The binder covers a surface of an acylneuraminate cytidylyltransferase family protein from Bacteroidota, formed by several helices and their neighbouring loops. Acidic side chains lie along one helical stretch, while the loops contribute a serine, charged residues and a hydrophobic patch. The binder is a nanobody, numbered sequentially along its chain rather than by an antibody scheme. All structures here are computed, so every effect on binding is a prediction rather than a measurement.

Target sequence: MKILAVIPARGGSKGIPRKNIKMLGSKPLIAYSIDVALESQLFDDIIVSTEDDEIAAVASEYGAKVPFLRRKELANDTAPTIDVLVDLLQNEMIARESYDAICLLQCTTPFRDLKEVSKAVEQFKNSNADSLVSVRKVPDHFNPHWTFERNIQGNLKIATGDKHLITRRQELPEAFYRDGSVYLTKVSVILEQKSLFGQSIAYVENKFELEVNLDTMKDWKVAENMLVQ

Starting nanobody: QVQLAESGGGLVQPGGSLRLSCSASGGTFLIRVMGWYRQAPGKQRELVASIRLSRSGTTNYADSVKGRFTISRDNVEKRVYLEMNNLKPEDTAVYYCNAARGYKNYWGQGTQVTVSS

Computed backbone of the complex, before any changes:
Amino acid sequence: MKILAVIPARGGSKGIPRKNIKMLGSKPLIAYSIDVALESQLFDDIIVSTEDDEIAAVASEYGAKVPFLRRKELANDTAPTIDVLVDLLQNEMIARESYDAICLLQCTTPFRDLKEVSKAVEQFKNSNADSLVSVRKVPDHFNPHWTFERNIQGNLKIATGDKHLITRRQELPEAFYRDGSVYLTKVSVILEQKSLFGQSIAYVENKFELEVNLDTMKDWKVAENMLVQ
Amino acid sequence: QVQLAESGGGLVQPGGSLRLSCSASGGTFLIRVMGWYRQAPGKQRELVASIRLSRSGTTNYADSVKGRFTISRDNVEKRVYLEMNNLKPEDTAVYYCNAARGYKNYWGQGTQVTVSS
Repeated sequence: MKILAVIPARGGSKGIPRKNIKMLGSKPLIAYSIDVALESQLFDDIIVSTEDDEIAAVASEYGAKVPFLRRKELANDTAPTIDVLVDLLQNEMIARESYDAICLLQCTTPFRDLKEVSKAVEQFKNSNADSLVSVRKVPDHFNPHWTFERNIQGNLKIATGDKHLITRRQELPEAFYRDGSVYLTKVSVILEQKSLFGQSIAYVENKFELEVNLDTMKDWKVAENMLVQ
Repeated sequence: QVQLAESGGGLVQPGGSLRLSCSASGGTFLIRVMGWYRQAPGKQRELVASIRLSRSGTTNYADSVKGRFTISRDNVEKRVYLEMNNLKPEDTAVYYCNAARGYKNYWGQGTQVTVSS
């Protein structure tokens, strides 16, 4: 199986200016994702998708490839990730390589355990699923069967659409949330279904204790504190 | 386990110079970046300088030390150095050697640098 690691890194960012090349400890944020991808030796190539020349230079310095820049219309706040991946895969330089799958490694999840990334790739290769996502368990109090959504009338409905709440904790189905660490998707699923997930979604439960998703400066300070502890 | 040993701290007059040295031992094959942090009383530990141990040798400096401090490395001896010139009272801190691989950080015990007349 030929897997391309893709690290999306646009130059504009909300909340944290120049986030993807801002120093987190001793190296820029983007270098965390590049380094784990290189050290894993699991990927046939490692590409940073960016429209920004400075980010491209930093990415290349850390050992990723930037064979071409992302189109600027795919680098705004509203461009969906799936559109970025479709555009990347349709580029002739990428299409001619005939990759079987993409591994999406977001910059905003910098703390990845190498063993957990290896498990994810191995599980994806052994499955017949369209995609694999890294996940963590939802605590019981936040289980979808114990949550509500607001309806059109401004009242609550059970989030799952069930008529009655499950009353016993032991009867709750396990629920999972994606942690942003690893996404693996077949190229055919991305191009034909315009989907990061497809119809069948395998998973790996991420056991790594450091969970960080960098959206705000508060998140950034938490991540910095983890590095100096 | 990675172990870091610092040396070269001390008392110096403003405008003076010091050279910090740090050696790394134990599992150093996995270390990708080394550098120096400092912590002044009542402040958070902050990056001073870092150097990548790969072929690129990319360096990075805090704005407050650019042009005055120089980080360098000896990959054979697994050492890094911090040449500190034109020292100012604001540079007074405990300086910690740092080694990083991915998210993991390793720290020395620190060496005091005091800049005072």

Replacements are always in the binder, and each candidate is built on and compared with the working design, the best so far.

## Candidate 1: Arg32Tyr and Ala100Pro

Arg32 in CDR1 forms a salt bridge with target Glu39, and Ala100 in CDR3 grazes target Ser26. With tyrosine and proline in their places, the variant is predicted to be a worse binder than the working design. No reliable pose emerges. Tyrosine removes a complementary charge and proline restricts the backbone, so either could be responsible.

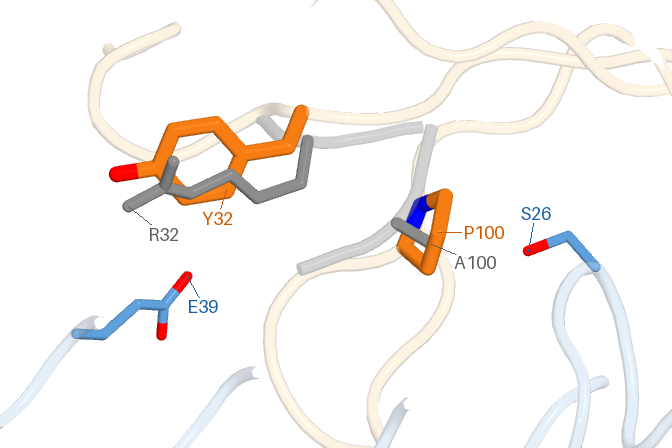
Arg32Tyr and Ala100Pro are laid onto the earlier pose near target Ser26 and Glu39, with old side chains gray, new ones orange and target residues blue. These views use one predicted model apiece and draw its polar contacts as dashes; only those that persist from model to model count as bonds in the text.

## Candidate 2: Ser56Thr and Tyr103Leu

Ser56 in CDR2 brushes target Glu61, while Tyr103 in CDR3 rests against target Phe111, Phe208 and Leu210. We would expect this variant to bind more weakly. Its placement is uncertain, but leucine may fill the hydrophobic patch less well than a broad aromatic ring.

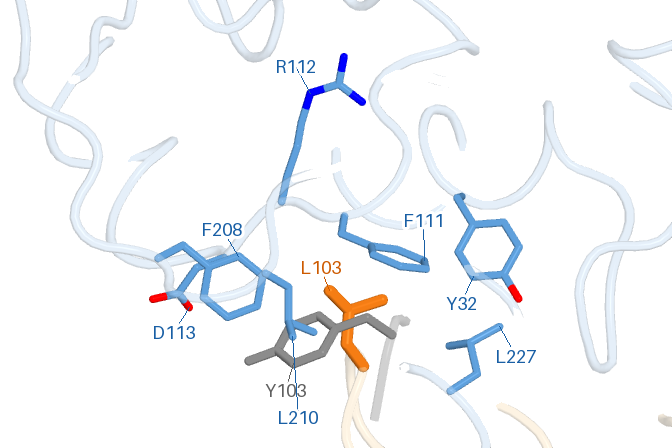
Tyr103Leu is shown with target residues including Phe111, Phe208 and Leu210.

## Candidate 3: Tyr103Ile and Asn105Leu

Tyr103 again leaves the hydrophobic patch, and CDR3's Asn105, which touches target Leu227 and hydrogen-bonds to its backbone, is also replaced. The result is a weaker predicted hit, without a dependable pose. Both new side chains are aliphatic, offering neither a ring nor a hydrogen bond, which may explain the decline.

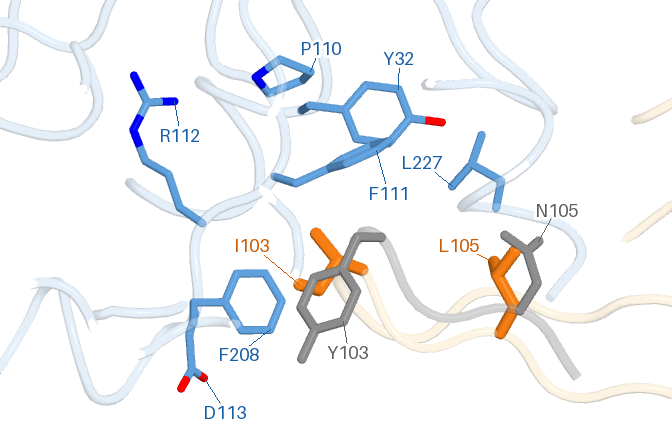
Tyr103Ile and Asn105Leu are shown near target Phe111, Phe208 and Leu227.

## Candidate 4: Ser50Asn and Tyr103Ala

Ser50 in CDR2 lies against target Ser26 and hydrogen-bonds to its backbone. It becomes asparagine, while Tyr103, on the hydrophobic patch, becomes alanine. What follows for predicted binding is impairment. The model cannot place the binder with certainty; alanine presumably leaves the patch uncovered, and asparagine may be too long for serine's close contact.

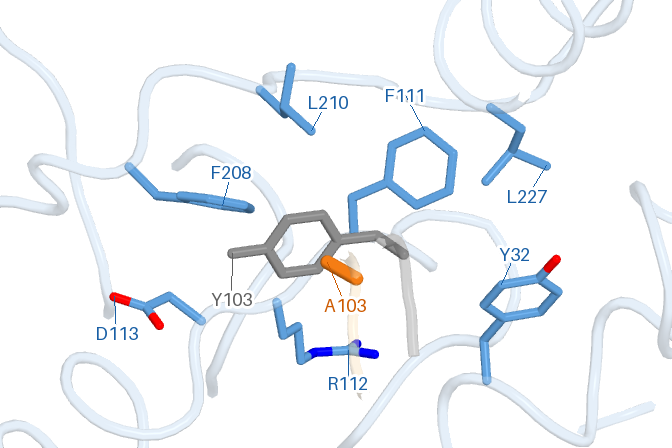
Tyr103Ala is laid onto the earlier pose near target Phe111, Phe208 and Leu210.

## Candidate 5: Thr58Lys and Asn105Leu

Thr58 in CDR2 hydrogen-bonds to target Glu61, and Asn105 to the backbone of target Leu227. The variant is predicted to show weaker binding than the working design. Lysine could in principle pair with glutamate, but no trustworthy pose supports this. Leucine's inability to keep the backbone hydrogen bond is one possible cause.

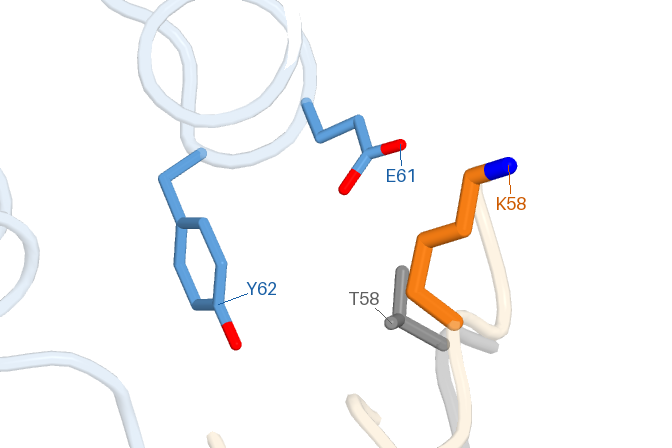
Thr58Lys is shown beside target Glu61 and Tyr62.

## Candidate 6: Arg55Asp and Thr58Pro

Arg55 in CDR2 has no lasting target contact, whereas Thr58 touches and hydrogen-bonds to target Glu61. This variant is predicted to be a far better binder and becomes the working design.

Pro58 gives up the hydrogen bond but lies against target Glu61 and Tyr62, while Asp55 stays clear of the target. In CDR1, Leu30 now meets target Glu39, and Arg32 meets target Asp35 and Leu38; framework Trp107 loses target Val228. Proline's rigid ring may seat CDR2 more snugly, although an indirect contribution from Asp55 cannot be excluded.

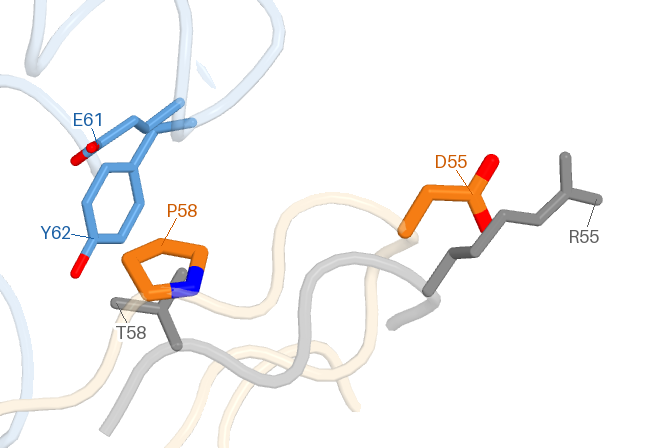
Thr58Pro and Arg55Asp are shown with target Glu61 and Tyr62.

## Candidate 7: Arg101His and Asn105Trp

Arg101 in CDR3 forms a salt bridge with target Glu39, and Asn105 hydrogen-bonds to the backbone of target Leu227. Much weaker binding is expected from this variant, and no convincing pose is found. Histidine is shorter than arginine and mostly neutral, while tryptophan may be unable to reproduce asparagine's hydrogen bond.

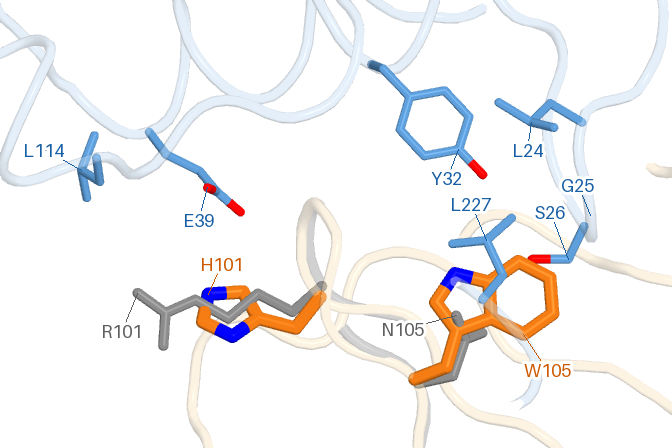
Asn105Trp and Arg101His are shown with target residues including Glu39 and Leu227.

## Candidate 8: Arg52Leu and Lys104Arg

Arg52 in CDR2 forms a salt bridge with target Asp35, touches target Tyr62 and hydrogen-bonds to its backbone. Lys104 in CDR3 has no persistent partner. The variant is a stronger predicted hit, and both replacements enter the working design.

Leu52 keeps the contact with Tyr62, and binder Arg32 takes over both polar interactions, giving up its earlier packing. Arg104 gains a salt bridge with target Asp113. Binder Trp107 regains target Val228, though binder Ser56 loses a hydrogen bond to target Glu61's backbone. The gain plausibly comes from adding a charge pair while keeping Asp35 paired, but neither replacement is tested alone.

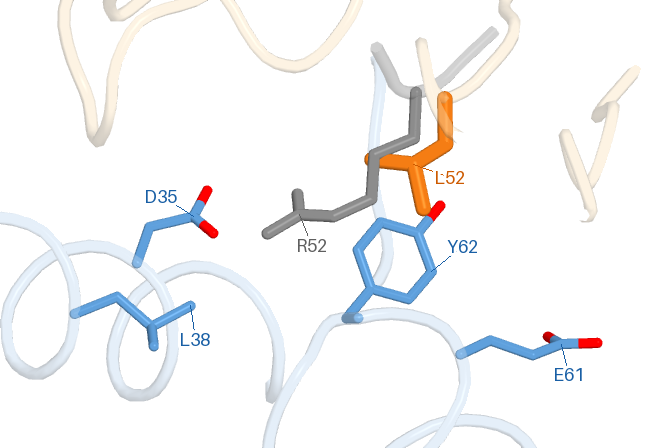
Arg52Leu is shown near target Asp35, Leu38, Glu61 and Tyr62.

## Candidate 9: Arg101His and Asn105Ile

These replacements again concern Arg101's salt bridge with target Glu39 and Asn105's hydrogen bond to target Leu227. What follows for predicted binding is severe impairment. His101 still touches and hydrogen-bonds to Glu39, and Ile105 leans on Leu227, but binder Leu30 loses Glu39. These contacts apparently cannot make up for a charge pair and a backbone hydrogen bond.

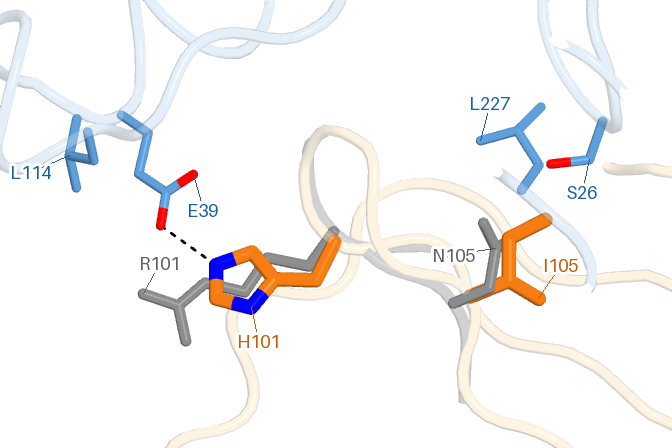
Arg101His and Asn105Ile are shown with target residues including Glu39 and Leu227.

## Candidate 10: Arg32His and Gly102Ala

Arg32 now engages target Asp35 and the backbone of target Tyr62, while the backbone of Gly102 in CDR3 hydrogen-bonds to target Lys27. The variant is expected to bind far more weakly. Its pose is unresolved. Histidine probably lacks the necessary reach and charge, and alanine may disfavor a backbone shape that glycine permits.

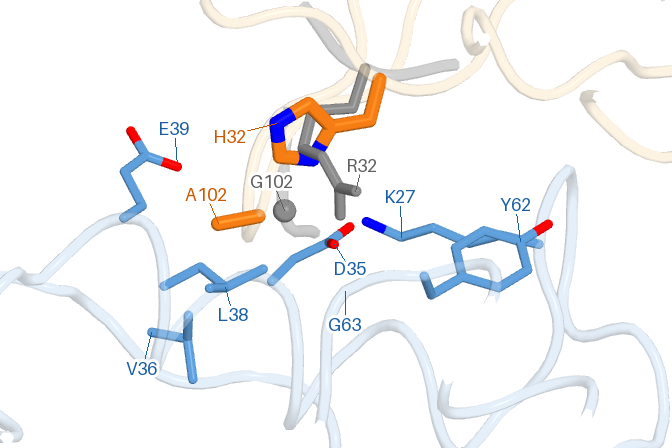
Gly102Ala and Arg32His are shown near target Lys27, Asp35 and Tyr62.

## Candidate 11: Arg101Leu and Arg104Asp

Arg101 and Arg104 form salt bridges with target Glu39 and Asp113, respectively. This variant is predicted to be a far worse binder. Leu101 only skims Glu39, Asp104 finds no stable partner, and binder Leu30 and Trp107 lose their contacts. Removing both positive charges from CDR3 is the likely cause.

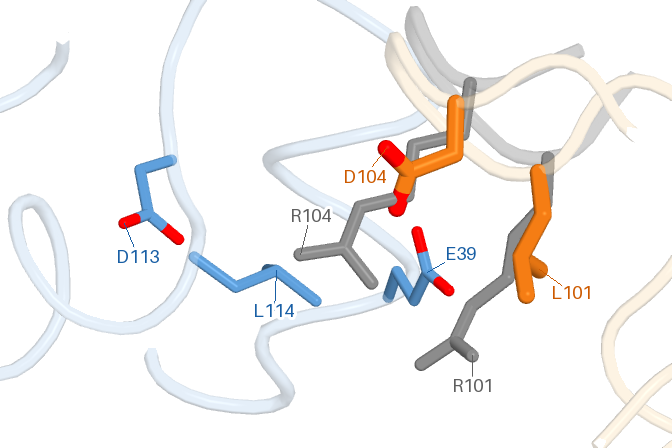
Arg101Leu and Arg104Asp are shown near target Glu39, Asp113 and Leu114.

## Candidate 12: Leu30Asp and Tyr103Leu

Leu30 rests on target Glu39, and Tyr103 spans target Phe111, Arg112, Phe208 and Leu210. Much weaker binding is expected here. Asp30 brings a negative charge close to Glu39, and binder Arg101 loses its salt bridge there. Leu103 touches target Tyr32, Phe111 and Phe208 but misses Arg112 and Leu210. Binder Val33 and Tyr37 also lose contacts. Repulsion and altered coverage of the patch may both contribute.

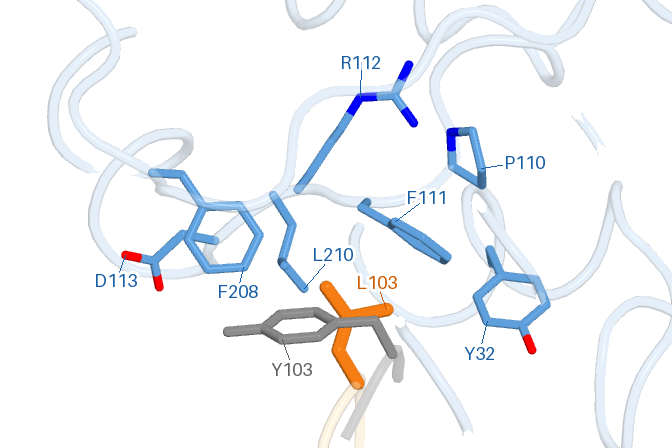
Tyr103Leu is shown among target Tyr32, Phe111, Arg112, Phe208 and Leu210.

## Candidate 13: Leu30Arg and Tyr103Arg

Leu30, against target Glu39, and Tyr103, on the hydrophobic patch, both become arginine. The result is a far weaker predicted hit, with no credible pose. Although Arg30 might complement Glu39, Arg103 would bring positive charge onto a nonpolar surface beside target Arg112, which is probably unfavorable.

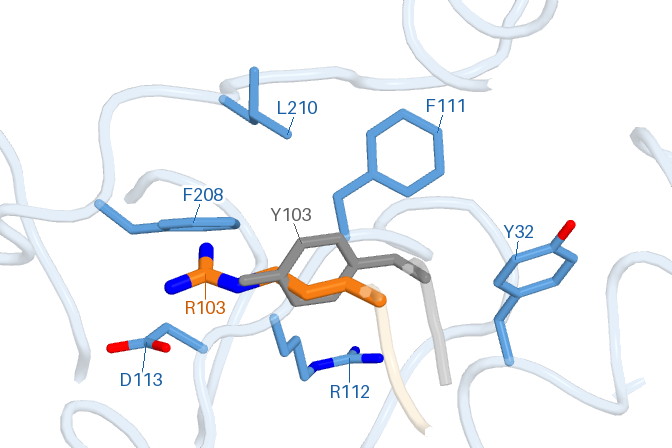
Tyr103Arg is laid onto the earlier pose near target Phe111, Arg112, Phe208 and Leu210.

## Candidate 14: Val33Ala and Arg104Lys

Val33 in CDR1 sits against target Ser26 and Lys27, and Arg104 pairs with target Asp113. What follows is a large predicted loss of binding. Ala33 retains only a faint contact with Ser26, and Lys104 has no steady partner. Binder Arg32 gains packing against target Asp35, while binder Arg101 loses packing against target Glu39. Alanine probably leaves a gap, and lysine again fails to pair with Asp113, suggesting that charge alone is insufficient there.

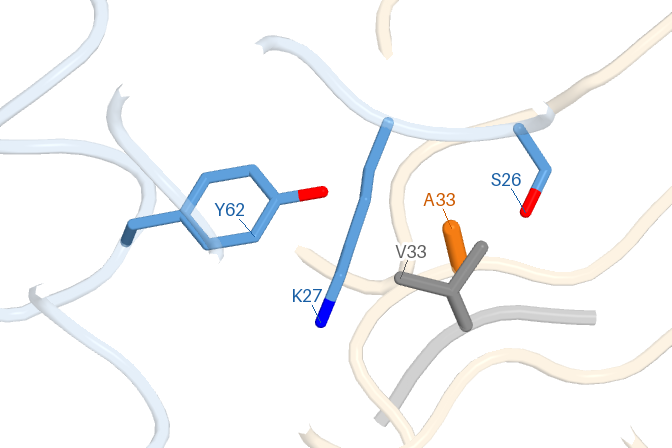
Val33Ala is shown near target Ser26, Lys27 and Tyr62.

## Candidate 15: Gly102Asp and Tyr103Asn

Gly102 makes a backbone hydrogen bond to target Lys27, and Tyr103 covers the hydrophobic patch. The variant is predicted to show far weaker binding. Asp102 touches target Leu114 and hydrogen-bonds to its backbone, but sits close to the like charge of target Asp113. Asn103 keeps target Phe111 and Phe208 and hydrogen-bonds to target Arg112's backbone, yet misses Leu210. Binder Arg101 loses its salt bridge, and binder Leu30 and Tyr37 lose packing. Repulsion and reduced coverage probably outweigh the new hydrogen bonds.

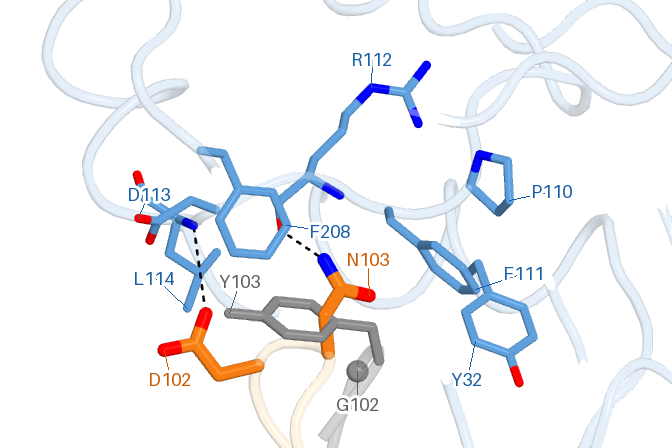
Tyr103Asn and Gly102Asp are shown near target Phe111, Arg112, Asp113, Leu114 and Phe208.

The best design overall is candidate 8, carrying Arg52Leu, Arg55Asp, Thr58Pro and Lys104Arg. Its modelled interface is confident, and it is predicted to bind far better than the starting nanobody.

Final sequence: QVQLAESGGGLVQPGGSLRLSCSASGGTFLIRVMGWYRQAPGKQRELVASILLSDSGPTNYADSVKGRFTISRDNVEKRVYLEMNNLKPEDTAVYYCNAARGYRNYWGQGTQVTVSS

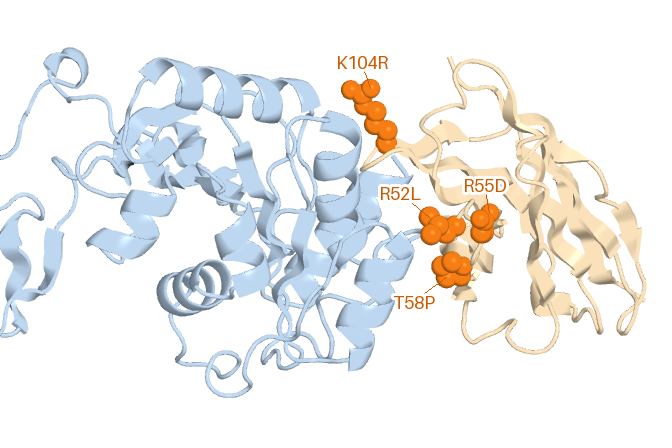
The final complex is shown with the target pale blue, the binder pale orange and the side chains that differ from the start as orange spheres.

Because replacements come in pairs, preferences at single positions remain inferences. The predictions favor arginines at binder positions 32, 101 and 104, facing target Asp35, Glu39 and Asp113. They favor tyrosine at 103 over the target's Phe111, Phe208 and Leu210 patch, and nonpolar Leu30, Leu52 and Pro58 against target Glu39, Tyr62 and Glu61, respectively. Binder Val33, Tyr37, Ser50 and Gly102 hold the target's Ser26–Lys27 loop, while Asn105 supplies a hydrogen bond to target Leu227's backbone. The predictions argue against acidic side chains near target Glu39 or Asp113, shorter substitutes for the paired arginines, non-aromatic residues at 103, hydrophobic residues at 105, and shrinking Val33 or enlarging Gly102.